The target is the KfrA N-terminal DNA-binding domain-containing protein from an unclassified Microbacterium, possibly just one domain of it.

Target sequence: MSIKPAAVSDDVFERVLAAIEVMAGSATLRRTKREIEKVAGLAHATVARAFAQDLREPTRYAINERFNALQGETGGLSAEGVEERNKDEQLEQGKERIKVLEGERAVHLQTIYALWLASQPDQSAAPIVRIKRPRSPNLQ

Starting minibinder sequence: SLRERVRRVIELGKLALKMGVDDREALIVLKRQVESRPEIMKLVSDEEREMMQNAIDENDQLMSRFWIQELIDDLEYALEQ

The predicted pose of the binder on its target:
């Protein structure tokens, strides 16, 4: 038989919820349970018990649902962290776009050159040079 | 190194959550990994380890999954310090 931890008080839940709301409105706070602990002024184990209790028997405070929604928006990053990640992603997408466009240009240039060659006068009057065929090990 | 060992426990925990086959058994394995190395065991409070054991003893898959995630969070936090 396991010993259950003491029930978490309404005051603790209210402080965790208030911390979640502060976190949601902050550009700089990371969206992590460790930041909740700092903002709420609660011990690590106390916050963990609050989330565990809310998960086991959902409370009217719904701190798991609220925090998961908030964290899911940013993956734990602050609003500033998300903006920096988005800028980095846009730069990387731009680099990839440039690579694609450079590859397309190269193909287009090769196509233009091939068309230019095909439009040139026939050189069939030039001496015939015998060219060795590549050997295939599995020719029939 | 301690950091490499901690990272491996984190990766094992994340894999277990991704597979999702049996979170209770995964927690048993992870708890054993933590307790087998005193330097890792120091990173997890005795209360949390007791809560892990409670989830295992109660055959509680939901709580087992919760404590796997808490373990990962604790170890990731420790790596940031």
């Amino acid at each position: 038989m396991s010993i259950k931890p003491a029930a978490v008080s309404d005051d603790v839940f209210e402080r965790v919820l208030a911390a979640i709301e502060v976190m949601a409105g902050s550009a700089t706070l990371r969206r992590t349970k460790r930041e909740i602990e700092k903002v709420a002024g609660l011990a690590h184990a106390t916050v963990a018990r609050a989330f565990a209790q809310d998960l086991r028997e959902p409370t009217r405070y719904a701190i798991n649902e609220r925090f998961n929604a908030l964290q899911g928006e940013t993956g734990g990053l602050s609003a500033e962290g998300v903006e920096e990640r988005n800028k980095d992603e846009q730069l990387e997408q731009g680099k990839e776009r440039i690579k694609v466009l450079e590859g397309e240009r190269a193909v287009h240039l090769q196509t233009i050159y091939a068309l230019w060659l095909a439009s040139q006068p026939d050189q069939s009057a030039a001496p015939i040079v015998r060219i060795k065929r590549p050997r295939s090990p599995n020719l029939q | 190194s301690l950091r490499e060992r901690v990272r491996r426990v984190i990766e094992l925990g994340k894999l277990a959550l991704k597979m999702g086959v049996d979170d209770r058994e995964a927690l048993i394995v992870l708890k054993r990994q933590v307790e087998s190395r005193p330097e890792i065991m120091k990173l997890v409070s005795d209360e949390e380890r007791e809560m892990m054991q409670n989830a295992i003893d109660e055959n509680d898959q939901l709580m087992s999954r919760f404590w796997i995630q808490e373990l990962i969070d604790d170890l990731e936090y420790a790596l940031e310090q």

All structures and binding effects here are computed rather than measured, and they may be mistaken.

## Mutant 1: position 80

Proline in place of the binder's Glu80, when placed in the starting design, shifts predicted binding unfavorably. Neither version docks reliably, so contacts cannot explain the result. Proline may disturb helix 5, where this residue sits, because it lacks a backbone amide hydrogen. The starting sequence remains the working design.

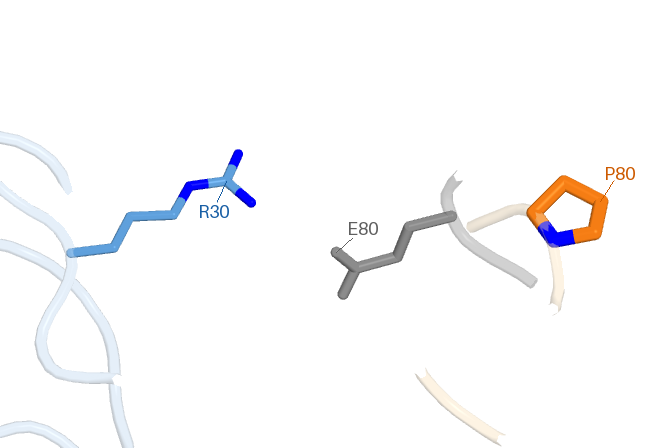
Proline (orange) in place of Glu80 (gray), with the target's Arg30 (blue). Here and below, any dashes link polar atoms that lie close in one sampled model; the text follows the consensus of the predictions, so the two can differ.

## Mutant 2: position 74

In this model, glutamate in place of Asp74 appears to leave the binder worse at binding the target. The edit keeps the negative charge in helix 5 and adds a methylene group, but the complex is still too uncertain to interpret. Asp74 stays.

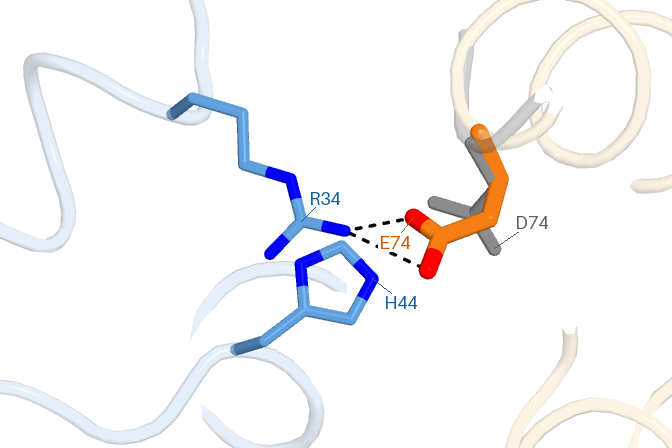
Glutamate in place of Asp74, with the target's Arg34 and His44.

## Mutant 3: position 70

According to the structural model, alanine in place of Glu70 decreases binding. Helix 5 loses a charged side chain, though without a dependable docking arrangement no particular contact can be blamed. The edit is dropped.

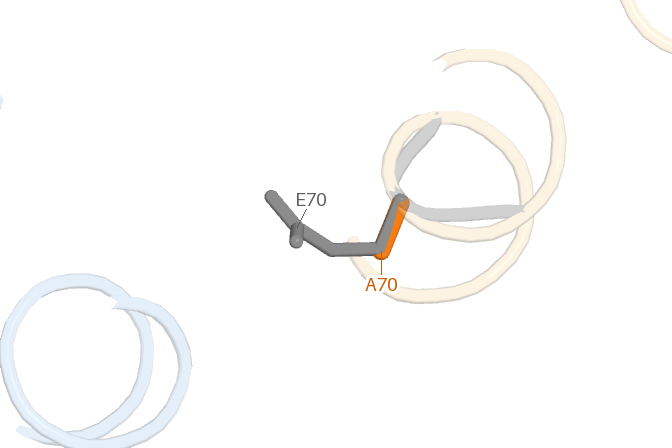
Alanine in place of Glu70, with the old binder overlaid on the new pose and no target residue near enough to draw.

## Mutant 4: position 77

Isoleucine in place of Tyr77, when introduced into the working design, moves predicted binding in an unfavorable direction. A branched aliphatic group replaces an aromatic ring in helix 5. The binder's placement is again unresolved, leaving the cause open, and Tyr77 is retained.

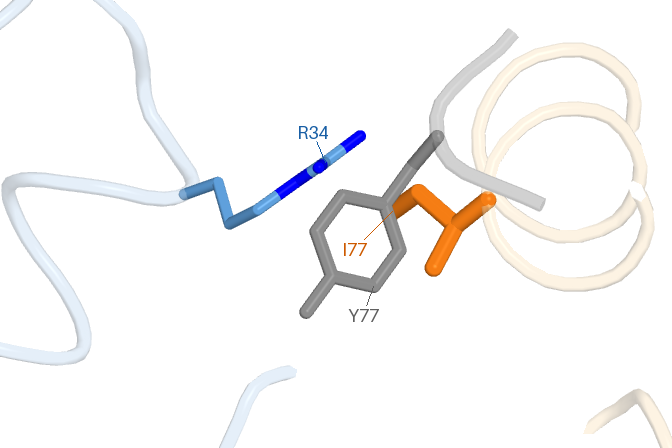
Isoleucine in place of Tyr77, with the target's Arg34.

## Mutant 5: position 54

In this model, tyrosine in place of Asn54 appears to make the binder far better at binding the target. A well-defined complex now emerges, in which Tyr54, in helix 4, lies against Ser2, Ile3, Lys4 and Pro5 in the target's N-terminal loop. Aromatic rings pair well with proline and other aliphatic surfaces, so tyrosine probably supplies an anchor that the small, polar asparagine cannot. This mutant becomes the working design.

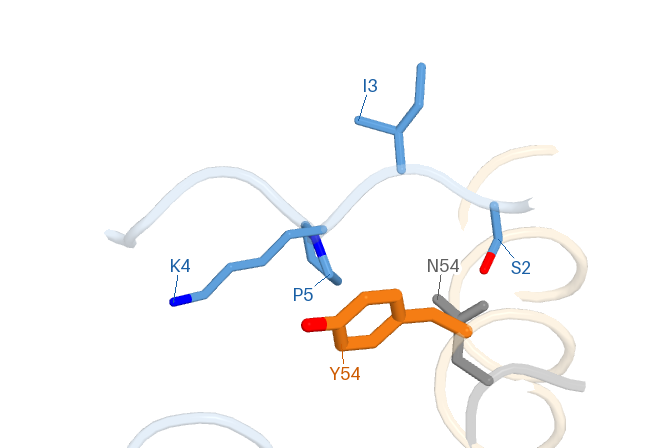
Tyrosine in place of Asn54, with the target's Ser2, Ile3, Lys4 and Pro5.

## Mutant 6: position 74

According to the structural model, leucine in place of Asp74 decreases binding. In the working design, Asp74 forms a salt bridge with the target's Arg34 and a hydrogen bond to its His44. Leucine still rests against His44 but can make neither polar interaction. The binder's Glu70 picks up a salt bridge with Arg34, apparently without making up the loss. Asp74 is kept.

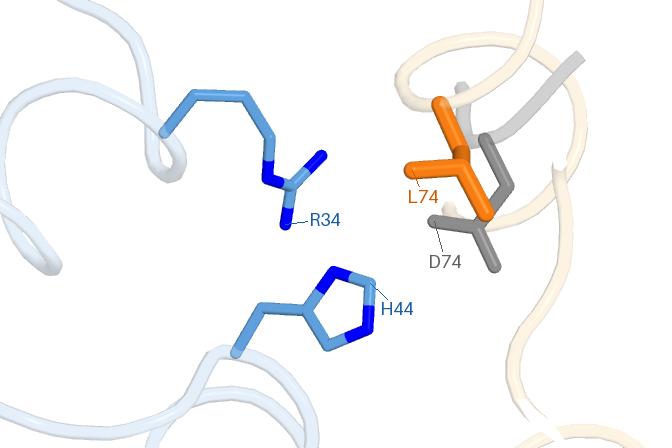
Leucine in place of Asp74, with the target's Arg34 and His44.

## Mutant 7: position 45

Glutamate in place of Ser45, when added to the working design, shifts predicted binding favorably. The serine, in a binder loop, only grazes the target's Ala45, whereas glutamate settles against the target's His44. No salt bridge appears at this position, so the benefit may come from the longer side chain's reach. Glu45 joins Tyr54 in the working design.

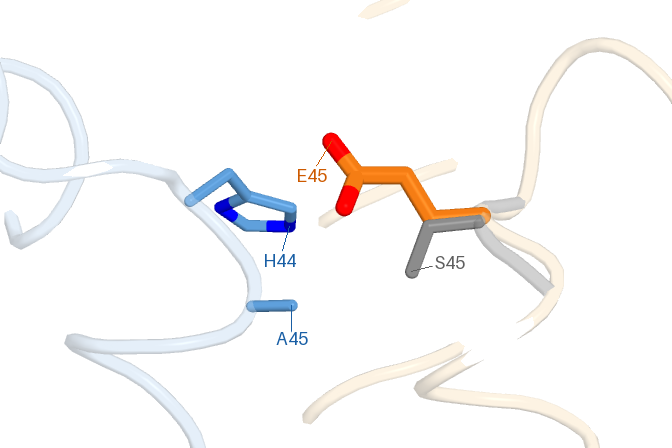
Glutamate in place of Ser45, with the target's His44 and Ala45.

## Mutant 8: position 54

In this model, glutamine in place of Tyr54 appears to leave the binder much worse at binding. Of the target loop that tyrosine covers, glutamine keeps only Pro5, and the binder's Asp57 loses its hydrogen bond to the target's Ser2. The ring seems both to cover the loop and to hold it within reach of neighboring side chains. Tyr54 stays.

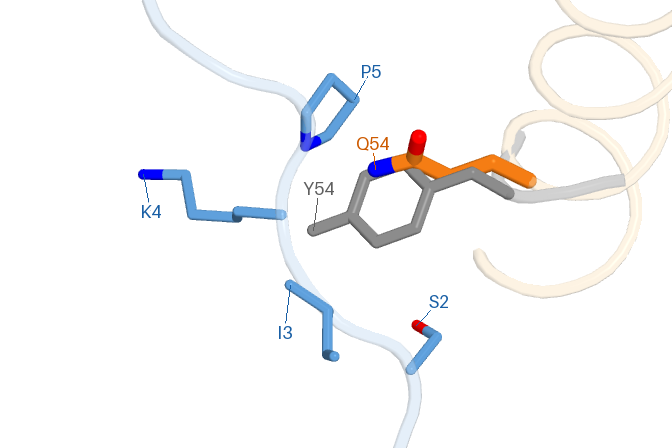
Glutamine in place of Tyr54, with the target's Ser2, Ile3, Lys4 and Pro5.

## Mutant 9: position 74

According to the structural model, alanine in place of Asp74 weakens binding. Alanine merely brushes the target's Arg34, and both the salt bridge and the hydrogen bond to His44 vanish, although the binder's Glu48 comes to lie against His44. Since large and small nonpolar replacements both fall short, aspartate's polar interactions are the likely reason to keep it. The working design is unchanged.

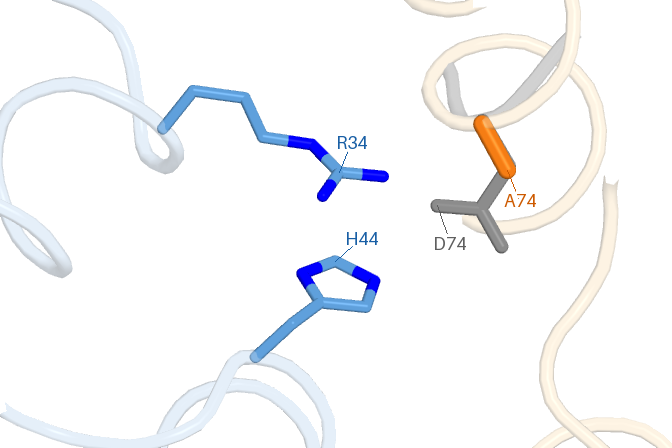
Alanine in place of Asp74, with the target's Arg34 and His44.

## Mutant 10: position 54

Asparagine in place of Tyr54, which restores the starting residue, shifts predicted binding very unfavorably. Asparagine touches the target's Ile3 and hydrogen-bonds to its backbone, but gives up Ser2, Lys4 and Pro5. The binder's Asp57 again loses its bond to Ser2, while its Glu58 gains a salt bridge with the target's Arg56. These new polar links seem a poor exchange for broad aromatic contact, and tyrosine is retained.

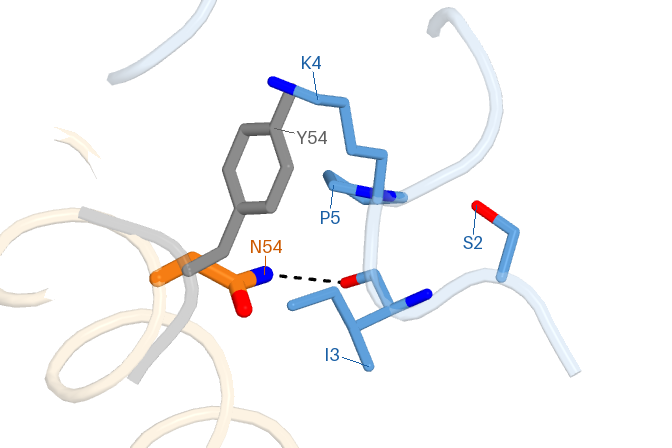
Asparagine in place of Tyr54, with the target's Ser2, Ile3, Lys4 and Pro5.

## Mutant 11: position 63

In this model, lysine in place of Met63 appears to leave the binder far worse at binding. Methionine, in helix 5, nestles against Ala52, Leu55 and Arg56 of a target helix, and lysine only skims them. Its charge is probably ill suited to a largely nonpolar patch bordered by arginine. The binder's Leu62 and Trp67 gain contact with Arg56 and Ala52, respectively, but do not compensate. Met63 stays.

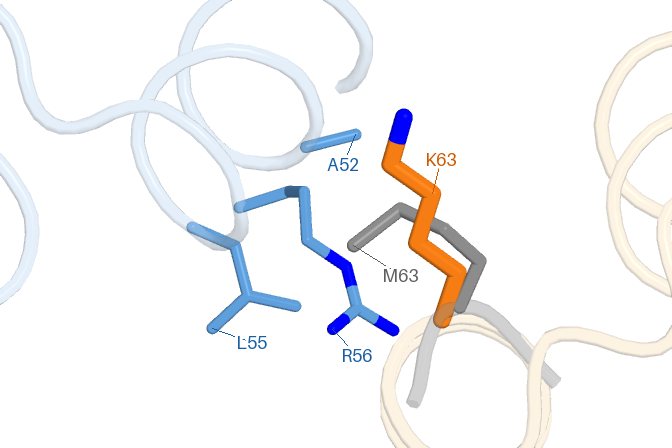
Lysine in place of Met63, with the target's Ala52, Leu55 and Arg56.

## Mutant 12: position 70

According to the structural model, glutamine in place of Glu70 leaves binding essentially unaffected. The salt bridge with the target's Lys33 gives way to glancing contacts with its Lys33, His44 and Ala48. That charge pair evidently contributes little on balance, perhaps because water competes for both partners. With no advantage to the edit, Glu70 is kept.

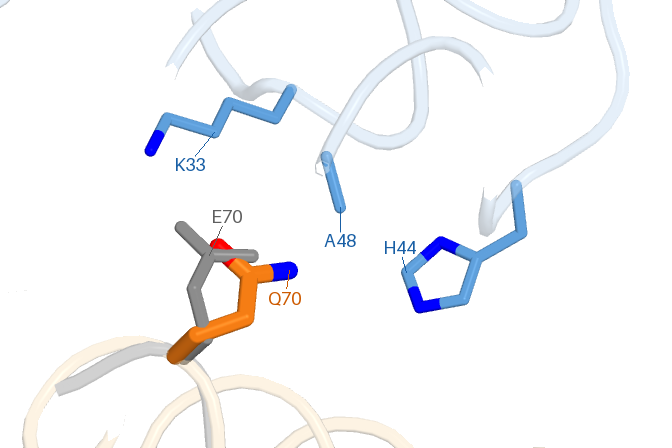
Glutamine in place of Glu70, with the target's Lys33, His44 and Ala48.

## Mutant 13: position 62

Glutamate in place of Leu62, when placed in the working design, leaves predicted binding about where it was. Either side chain leans from helix 5 against the target's Leu55, and the binder's Trp67 gains contact with the target's Ala52. Glutamate's methylene groups may preserve the contact while its charge stays in water. Leu62 remains.

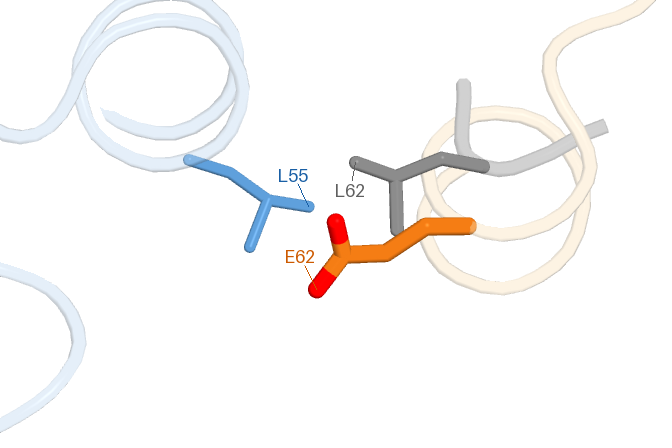
Glutamate in place of Leu62, with the target's Leu55.

## Mutant 14: position 77

In this model, glutamine in place of Tyr77 appears to make the binder much worse at binding. Both residues lie against the target's Arg34, so the contacts alone do not explain the loss. One possibility is that the ring offers arginine a broad face and a cation–π attraction, which neither glutamine nor the earlier isoleucine can provide. Tyr77 is retained.

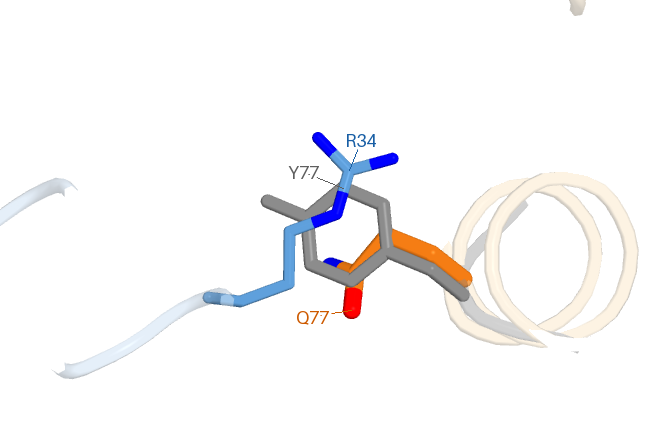
Glutamine in place of Tyr77, with the target's Arg34.

## Mutant 15: position 73

According to the structural model, leucine in place of Asp73 increases binding. The aspartate has no persistent contact with the target, and leucine only just reaches its Lys33, which hardly accounts for the gain. Leucine favors helices more than aspartate does and may steady helix 5, or it may relieve charge crowding near the binder's Glu70 and Asp74. Leu73 enters the working design.

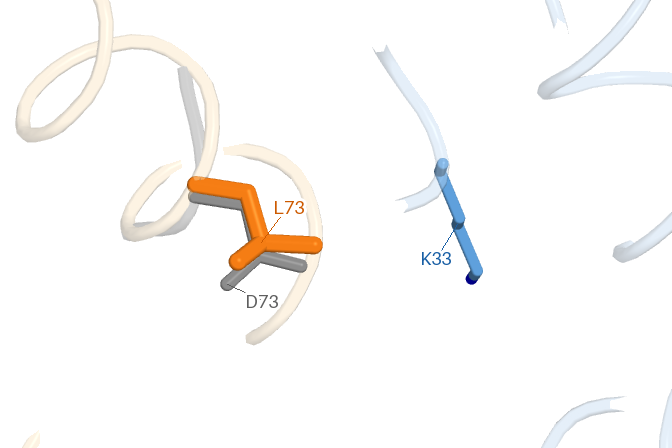
Leucine in place of Asp73, with the target's Lys33.

## Mutant 16: position 54

Glutamate in place of Tyr54, when introduced into the working design, shifts predicted binding very unfavorably. Glutamate leaves the target's N-terminal loop and forms a salt bridge with its Arg56, as does the binder's Glu58. The binder's Gln53 and Asp57 both lose hold of Ser2. As with glutamine and asparagine, the likely cost is the missing ring against the loop. Tyr54 stays.

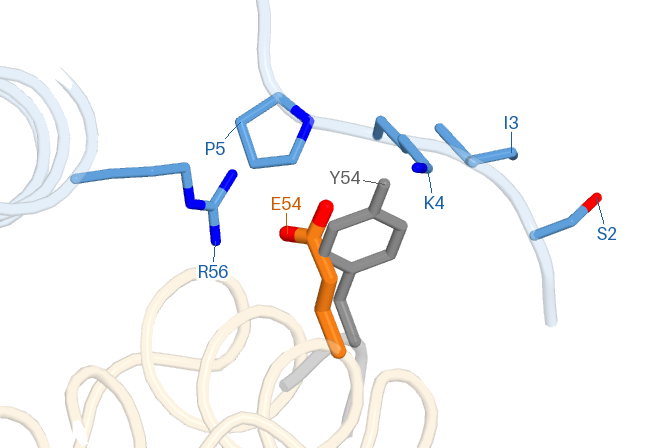
Glutamate in place of Tyr54, with the target's Ser2, Ile3, Lys4, Pro5 and Arg56.

## What the target wants

The best design carries Glu45, Tyr54 and Leu73. It is predicted to bind far better than the starting design, with a confidently modelled interface.

Final sequence: SLRERVRRVIELGKLALKMGVDDREALIVLKRQVESRPEIMKLVEDEEREMMQYAIDENDQLMSRFWIQELILDLEYALEQ

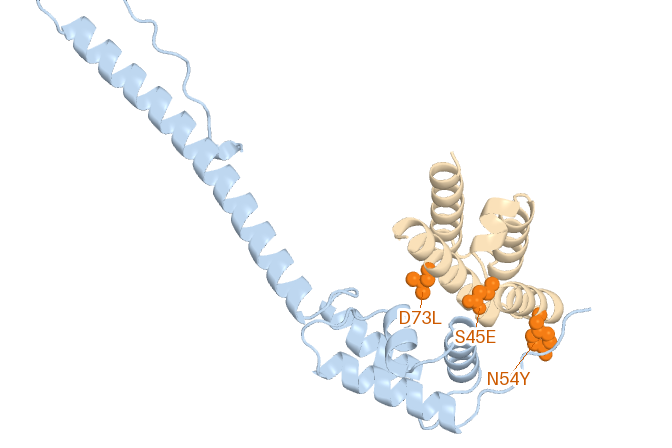
The whole final complex, with the target in pale blue, the binder in pale orange and side chains that differ from the start as orange spheres.

The predictions favor an aromatic ring at binder position 54, spread across the target's loop from Ser2 to Pro5, with the binder's Gln53 and Asp57 engaging Ser2. In helix 5, they favor the uncharged, flexible Met63 against the target's Ala52, Leu55 and Arg56. Farther along, they favor the short, acidic Asp74 bonded to the target's Arg34 and His44, and the aromatic Tyr77 against Arg34. Glutamate at binder position 45, reaching His44, and leucine at 73 bring further predicted gains.

Other modelled contacts are not tested by editing. The binder's Met51 lies against the target's Pro5 and Arg49, Phe66 against Phe51, Ala52 and Leu55, and Trp67 against Ala48. The binder's Glu47 and Asp60 pair with the target's Arg49 and Arg56, respectively.

Binder positions 62 and 70 appear more forgiving, accepting glutamate and glutamine, respectively. The predictions argue against amide or acidic residues at 54, lysine at 63, nonpolar residues at 74 and glutamine at 77. Although the target presents many basic side chains, they favor keeping close aromatic and nonpolar contacts over trading them for extra salt bridges.